# Substitutions in a nanobody designed against a bacterial DUF2185 domain-containing protein

The target was a bacterial DUF2185 domain-containing protein with the sequence: MKFPFEDAPNMATITCCHVIDREKPILYVSHDADDGMWQFLCGEVHELEDGKIVSLYKIFDMDNTVGALYKMPCGYCAERAAVTEGWTIRKK

The starting binder was a 122-residue nanobody (VHH): QVQLVETGGGLVQPGGSLRLSCTASGYSDVYALSNWVRQAPGKGLEWLSGIDGDGDDKYYVDSVKGRFTISRDNAKNTLYLQMNSLQPDDTAVYFCARRSLASRRGDGEIYWGQGTQVTVSS

Folding the sequences together gives this model.
Amino acid sequence: MKFPFEDAPNMATITCCHVIDREKPILYVSHDADDGMWQFLCGEVHELEDGKIVSLYKIFDMDNTVGALYKMPCGYCAERAAVTEGWTIRKK
Amino acid sequence: QVQLVETGGGLVQPGGSLRLSCTASGYSDVYALSNWVRQAPGKGLEWLSGIDGDGDDKYYVDSVKGRFTISRDNAKNTLYLQMNSLQPDDTAVYFCARRSLASRRGDGEIYWGQGTQVTVSS
């Protein structure tokens, strides 16, 4: 699958250690209004030290199903129950 | 509660260097994701660099890579930005920011400093 985002592949994004360590899948995505950052998270409750910064390409390489959200505007989030499910998108 | 204070800005000539500091006070968010962001006159915010909580992973936009270095000292609860080879278009107000992760209930919290002015001019 080709990289569908208009953002640069080396753009910084936020994830959690659970995703990066491959312990949990990406189930919650936020495109933040305050600073324009993307967050790709497992959806669990997090402690502050759980946060990691990675490239957008790294996230897409780990899970290309996030590519379906390439048009999701700032101020929106998406969630799914499992990797095999579709995204439910809502305005925050 | 959490208060961020930037210092180290000022006027420098092109090619010069500055070291910005951002000290946090209040209840401990020592391991929060931390960033430097700038705003040039008449422009929007530009994210420059970020660092994870223990300092292992650092990220930079291409325009500052090789010239700027982010670091942190968690014992002093302080974030740094070493800026070398400064040019006139680096002129901006520089802000530090800390943030928690988003959740189903919100975007998390973003704490901003007041900003420090950096002016690069002969």
């Amino acid at each position: 699958m080709k990289f569908p985002f208009e953002d640069a592949p080396n753009m910084a994004t936020i994830t959690c250690c659970h995703v990066i360590d491959r312990e949990k899948p990406i189930l919650y995505v936020s495109h933040d209004a305050d600073d324009g950052m993307w967050q790709f998270l497992c959806g669990e409750v997090h402690e502050l030290e759980d946060g990691k910064i990675v490239s957008l390409y790294k996230i897409f390489d780990m899970d290309n199903t996030v590519g379906a959200l390439y048009k999701m505007p700032c101020g929106y989030c998406a969630e799914r129950a499992a990797v095999t499910e579709g995204w439910t998108i809502r305005k925050k | 509660q959490v208060q961020l204070v930037e210092t180290g800005g000022g006027l420098v000539q092109p090619g010069g260097s500055l070291r910005l500091s951002c000290t946090a006070s209040g209840y401990s968010d020592v391991y929060a994701l931390s960033n430097w962001v700038r705003q040039a006159p008449g422009k929007g915010l530009e994210w420059l660099s970020g660092i994870d909580g223990d300092g292992d992973d650092k990220y930079y936009v291409d325009s500052v890579k090789g010239r700027f270095t982010i670091s942190r000292d968690n014992a002093k609860n302080t974030l740094y930005l070493q800026m070398n080879s400064l040019q006139p278009d680096d002129t901006a107000v520089y802000f530090c920011a800390r943030r928690s992760l988003a959740s189903r209930r919100g975007d998390g919290e973003i704490y901003w400093g007041q900003g420090t002015q950096v002016t690069v001019s002969s």

Residues were numbered sequentially along each chain, not by an antibody scheme. All structures and binding outcomes were computed predictions, and none was tested by experiment.

The modelled site centered on the target's strands and adjoining loops. The binder's CDR1, CDR2 and framework covered a largely nonpolar patch, including target A12, I14, M37 and I53, with K52 beside it. CDR3 ran past the target's acidic D32, D34 and D35 and reached Q39, Y28, E79 and the end of the chain at R90 and K92. Each variant was made from, and compared with, the best design so far, called the working design.

## CDR2 beside target K52

In the D52N variant, predicted binding to the target was preserved. Binder D52 had formed a salt bridge with target K52, whereas the neutral asparagine only grazed G51, K52 and I53. The charge pair therefore seemed to contribute little, as is common where water competes for both partners. D52 was retained.

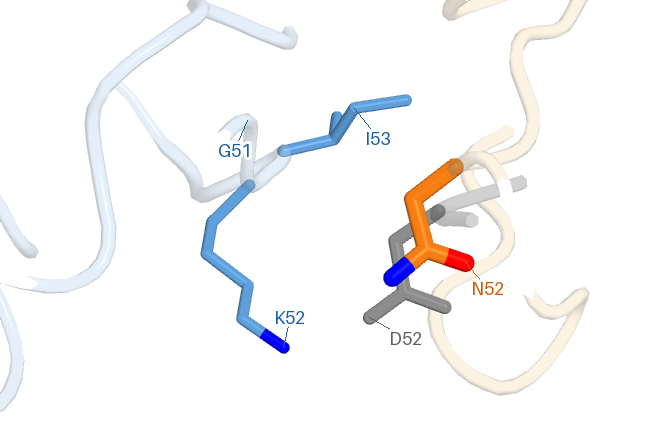
D52N is shown with target G51, K52 and I53, with the old side chain in gray, the new one in orange and target residues in blue. Dashes in these pictures mark polar contacts in a single prediction; the text counts only contacts that most of the models share.

## CDR3 from the acidic loop to target K92

R99K+S103T was predicted to stabilize the complex and became the working design. Binder K99 kept the arginine's salt bridges to target D32 and D35 and its contact with I14, and also reached M37. T103 preserved a backbone hydrogen bond to target Y28. New hydrogen bonds linked binder S100 to target Q39 and binder R104 to target G43, while some packing elsewhere was lost. The slimmer lysine may have better suited a spot that was both acidic and nonpolar, but this variant could not separate the two substitutions.

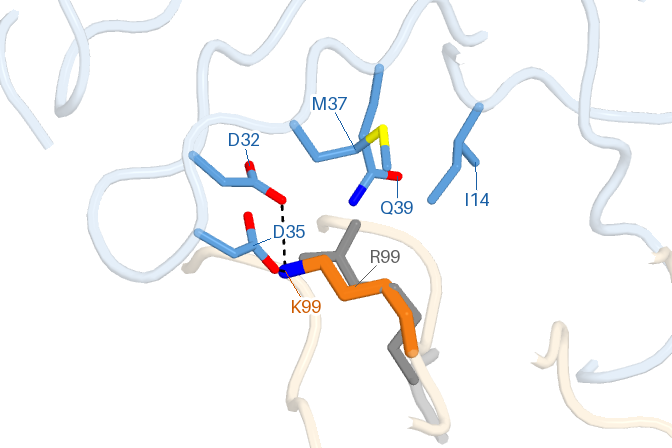
R99K is shown with target I14, D32, D35, M37 and Q39.

S100R+I110H appeared detrimental to predicted binding and was dropped. Binder S100's backbone hydrogen bond to target Q39 disappeared, and the long arginine made only glancing contact with Q39 and L48. At position 110, packing against target D35 gave way to a hydrogen bond with D34. Binder K99 gained a salt bridge to D34, but G106 lost its backbone bond to target K92. The new polar contacts apparently did not offset the lost backbone pairing.

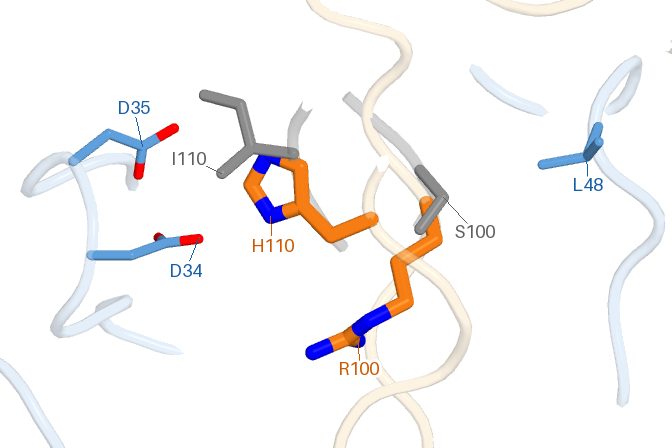
S100R+I110H is shown with target D34, D35 and L48.

Computed binding strength for K99N was far lower than for the working design. The lysine had laid its hydrocarbon stem against target I14 and M37 and offered its charge to D32 and D35. Asparagine, short and neutral, probably could do neither, although the variant could not be placed reliably enough to read its contacts. K99 stayed.

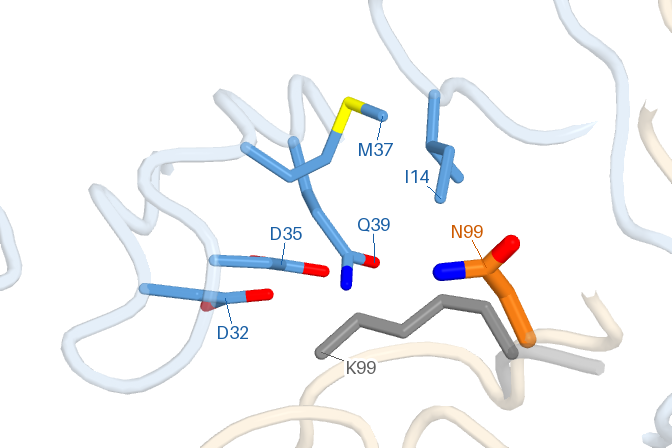
K99N is shown with target I14, D32, D35, M37 and Q39.

For D107K, modelled binding was weaker than that of the working design. Binder D107 sat close to the like-charged target D32, but it also formed a salt bridge with K92 and a hydrogen bond to the A33 backbone. Lysine lost both and merely rested against D32 and D34, and binder S100's bond to target Q39 also vanished. The aspartate's specific contacts seemed to outweigh the nearby repulsion, and it was kept.

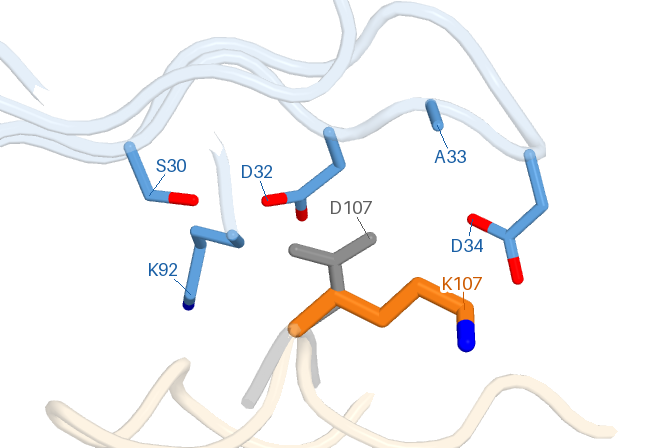
D107K is shown with target S30, D32, A33, D34 and K92.

In the A102V variant, predicted binding was diminished. Valine retained the alanine's backbone hydrogen bond and packing with target Q39 and added contact with Y28 and S30. However, binder R104 lost its packing against Y28, and binder D107 came close to the negative charge of target D34. The branched side chain may have displaced its neighbors in a space suited to a methyl group, and it was not adopted.

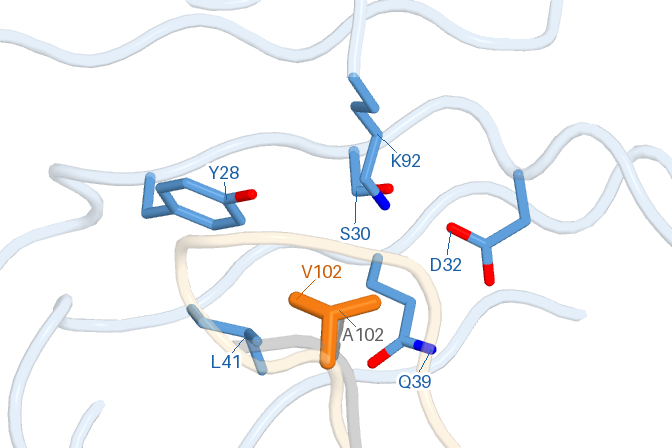
A102V is shown with target Y28, S30, D32, Q39, L41 and K92.

G106E stabilized the modelled complex and was carried forward. Both residues made a backbone hydrogen bond to target K92, and the glutamate formed no salt bridge. The new contact arose nearby, where binder G108 gained a backbone hydrogen bond to target D32. Replacing a flexible glycine may have favored a loop shape that paired better with the target.

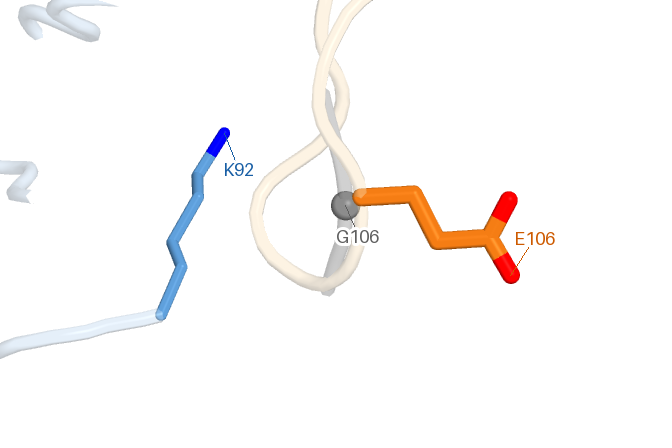
G106E is shown with target K92.

## The CDR2 aspartate cluster

D57S appeared beneficial to predicted binding and entered the working design. Binder D57 had by then formed a salt bridge with target K52, which serine scarcely reached, and binder Y59 also lost contact with target S55. These losses did not explain the gain. One possibility was relief of charge crowding in a loop that also carried D52, D54 and D56, although removing the charge at 52 had brought no such benefit.

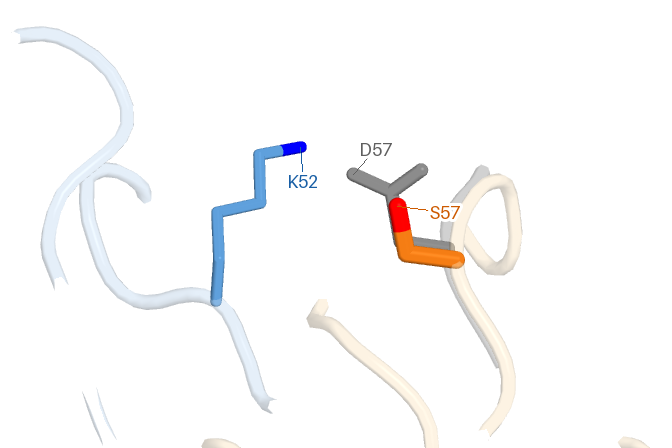
D57S is shown with target K52.

## CDR3 along target Q39 and Y28

Predicted binding strength for S100D was level with that of the working design, so serine remained. Both residues made the same backbone hydrogen bond to target Q39. The side chain seemed to matter little as long as that bond survived, which it had not in the variant carrying arginine here.

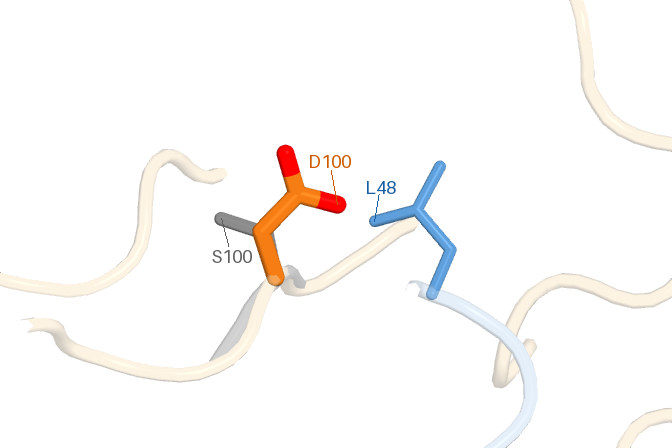
S100D is shown with target L48.

For R104K+G108L, computed binding was far weaker than that of the working design, and the pair was discarded. Binder K104 kept most of the arginine's contacts, including the salt bridge to target E79, but lost the hydrogen bond to the G43 backbone. L108 packed against target D32 and Q39 in place of glycine's backbone bond to D32, and binder A102 lost its packing on Q39. Either the loss of arginine's broad hydrogen-bonding head or the added bulk at 108 could have been responsible.

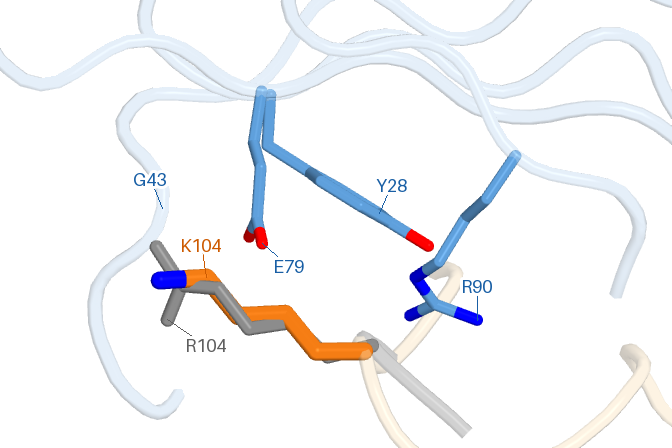
R104K is shown with target Y28, G43, E79 and R90.

## The nonpolar patch around target I53

In the L33I variant, predicted binding was preserved. Either isomer at this CDR1 position lay against target I14, G51, K52 and I53, suggesting that the surface tolerated both branching patterns. Binder L101 lost contact with target D50 at no evident cost. L33 was retained.

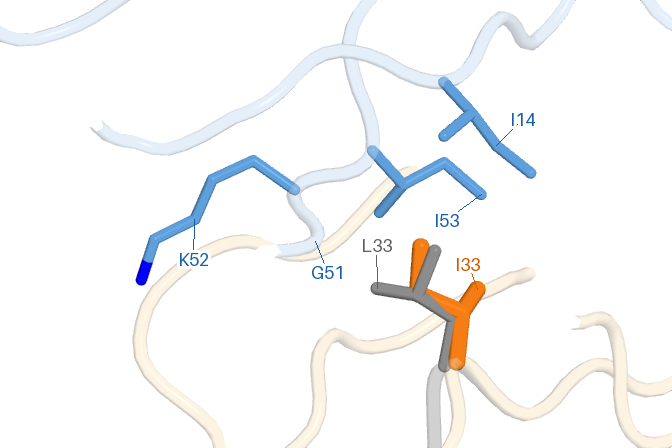
L33I is shown with target I14, G51, K52 and I53.

Y59L was predicted to stabilize the complex and was adopted. The CDR2 tyrosine had hydrogen-bonded to the backbone of target N10 and A12 and contacted N10, M11, A12 and I53. Leucine gave up those bonds and settled against A12, I53, V54 and S55. Binder W47 regained contact with target A12, and S57 formed a hydrogen bond to the I53 backbone. A compact aliphatic side chain probably fitted this largely nonpolar surface better than the longer aromatic one.

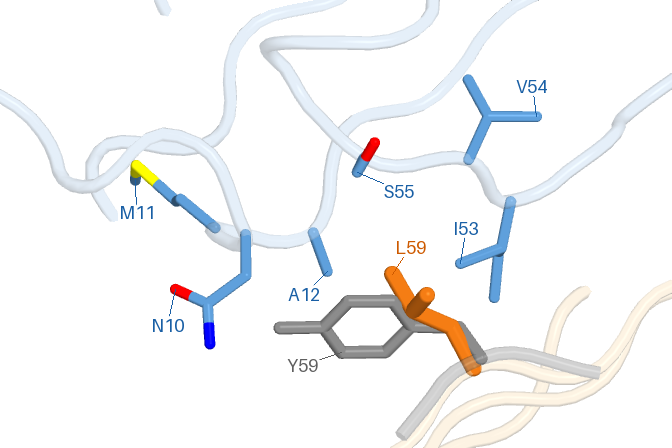
Y59L is shown with target N10, M11, A12, I53, V54 and S55.

L33I+T103S appeared inconsequential for predicted binding and was not kept. I33 again reproduced the leucine's packing, and S103 made the same backbone bonds to target Y28 and K92 as threonine, while binder S57 lost its bond to target I53. The apparently free return to serine suggested that R99K had supplied the earlier gain of R99K+S103T, although the background had since changed.

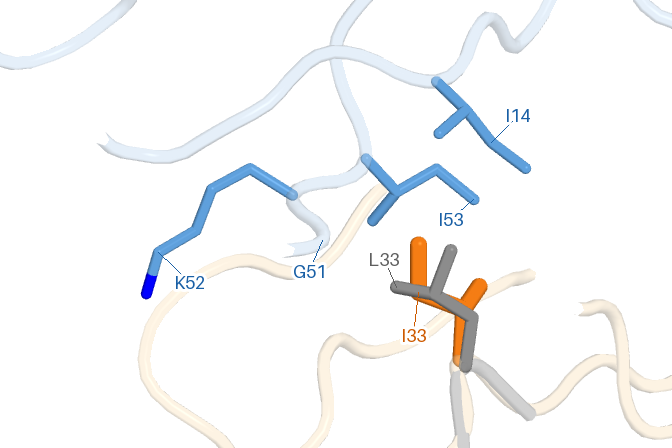
L33I, from L33I+T103S, is shown with target I14, G51, K52 and I53.

## CDR3 against target H46 and K92

Modelled binding strength for L101V+D107S was far lower than for the working design, which stayed as it was. Binder L101 had reached target H46 and G51, whereas the shorter valine met L41 instead. S107 lost the salt bridge to target K92 and the hydrogen bond to A33, leaving only marginal contact. The result agreed with D107K in pointing to a role for the aspartate, but the share due to L101V remained unknown.

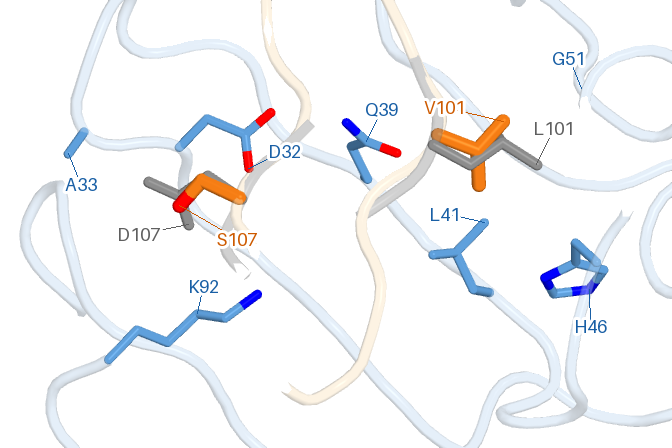
L101V+D107S is shown with target D32, A33, Q39, L41, H46, G51 and K92.

## CDR1 and CDR2 from target L48 to I53

For D52N, now on the updated background, predicted binding was on par with that of the working design. Asparagine lost the salt bridge to target K52 but still lay against it and hydrogen-bonded to the G51 backbone. Binder D56 also replaced D54 as a partner for K52, suggesting that the loop's aspartates could stand in for one another. D52 again remained.

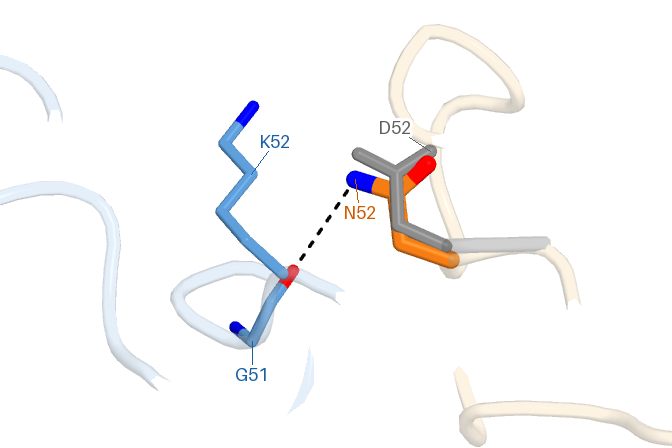
D52N is shown with target G51 and K52.

With L33I alone on this background, computed binding was again preserved, and leucine stayed. Packing against target I14, G51, K52 and I53 was unchanged. Binder S57 lost its bond to target I53 and I110 its contact with target D35, so neither interaction seemed essential.

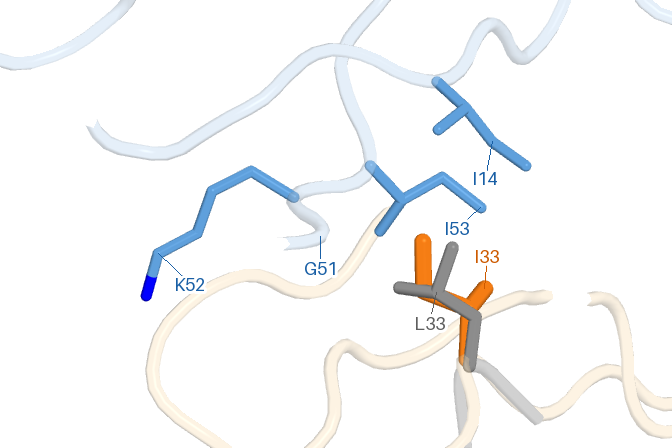
L33I is shown among target I14, G51, K52 and I53.

D29R left the predicted stability of the complex essentially unchanged and was not adopted. Both side chains at this CDR1 position rested against L48 in a target helix. Neither formed a salt bridge, which may explain why reversing the charge mattered so little.

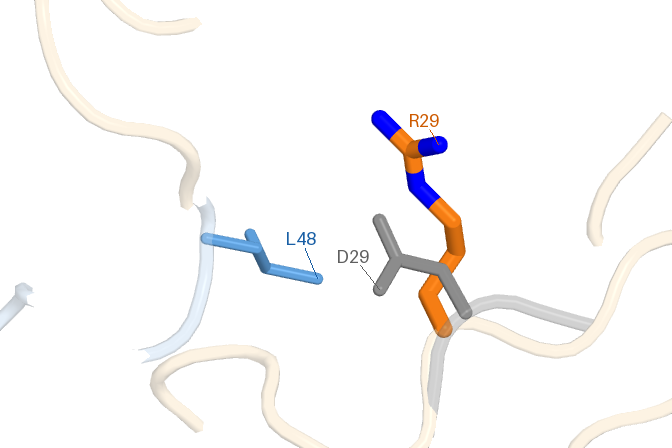
D29R is shown with target L48.

G50R+R105N appeared detrimental to predicted binding and was rejected. In CDR2, G50 had hardly met target I53, whereas arginine pressed against A12, M37 and I53. Binder W47 lost contact with target A12, and the hydrogen bonds from binder S57 to target I53 and from T103 to target K92 disappeared. CDR3 position 105 only skimmed K92 with either residue. A large charged group intruding on the nonpolar patch was a plausible cause, but an effect of R105N could not be excluded.

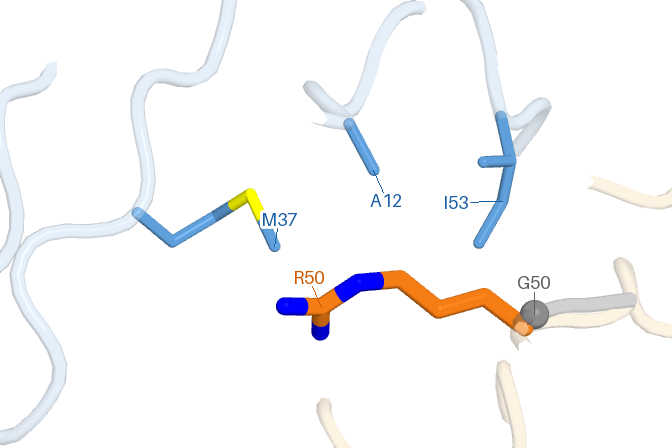
G50R is shown with target A12, M37 and I53.

## The interface as a whole

The best design carried D57S+Y59L+R99K+S103T+G106E. Its predicted binding was far better than that of the starting nanobody, and its interface was modelled with confidence.

Its sequence was: QVQLVETGGGLVQPGGSLRLSCTASGYSDVYALSNWVRQAPGKGLEWLSGIDGDGDSKLYVDSVKGRFTISRDNAKNTLYLQMNSLQPDDTAVYFCARKSLATRREDGEIYWGQGTQVTVSS

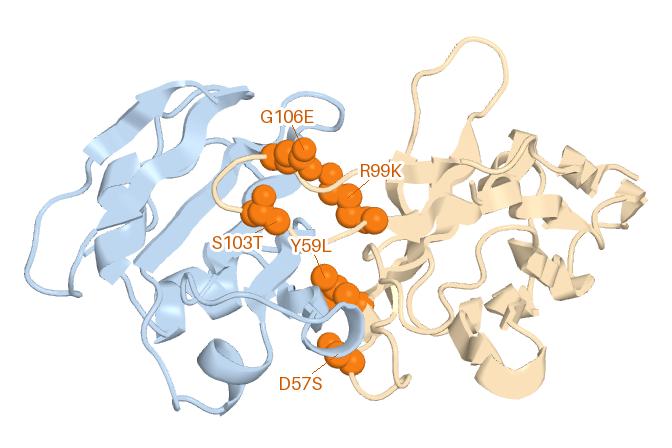
The whole final complex is shown with the target in pale blue, the binder in pale orange and the side chains that differ from the start as orange spheres.

In CDR3, the predictions favored a long, positive side chain at binder position 99, probably best as lysine, to cross target I14 and M37 and pair with D32 and D35. They also favored aspartate at 107 facing target K92, a small alanine at 102 and glutamate over glycine at 106, in a loop held by backbone hydrogen bonds to target Y28, D32, Q39, R90 and K92. Binder L101, R104 and G108 seemed worth preserving, although each was changed only as part of a pair.

On the nonpolar patch, the predictions favored leucine at binder position 59, either leucine or isoleucine at 33, and serine over aspartate at nearby 57. Positions 29, 52 and 103 tolerated the alternatives tried. The models disfavored a short neutral residue at 99, charge reversal at 107 and extra bulk at 102 and, less certainly, at 50, 100 and 108. Added side-chain contact tended to lower predicted binding when it came at the expense of CDR3's backbone pairing or the packing of its neighbors.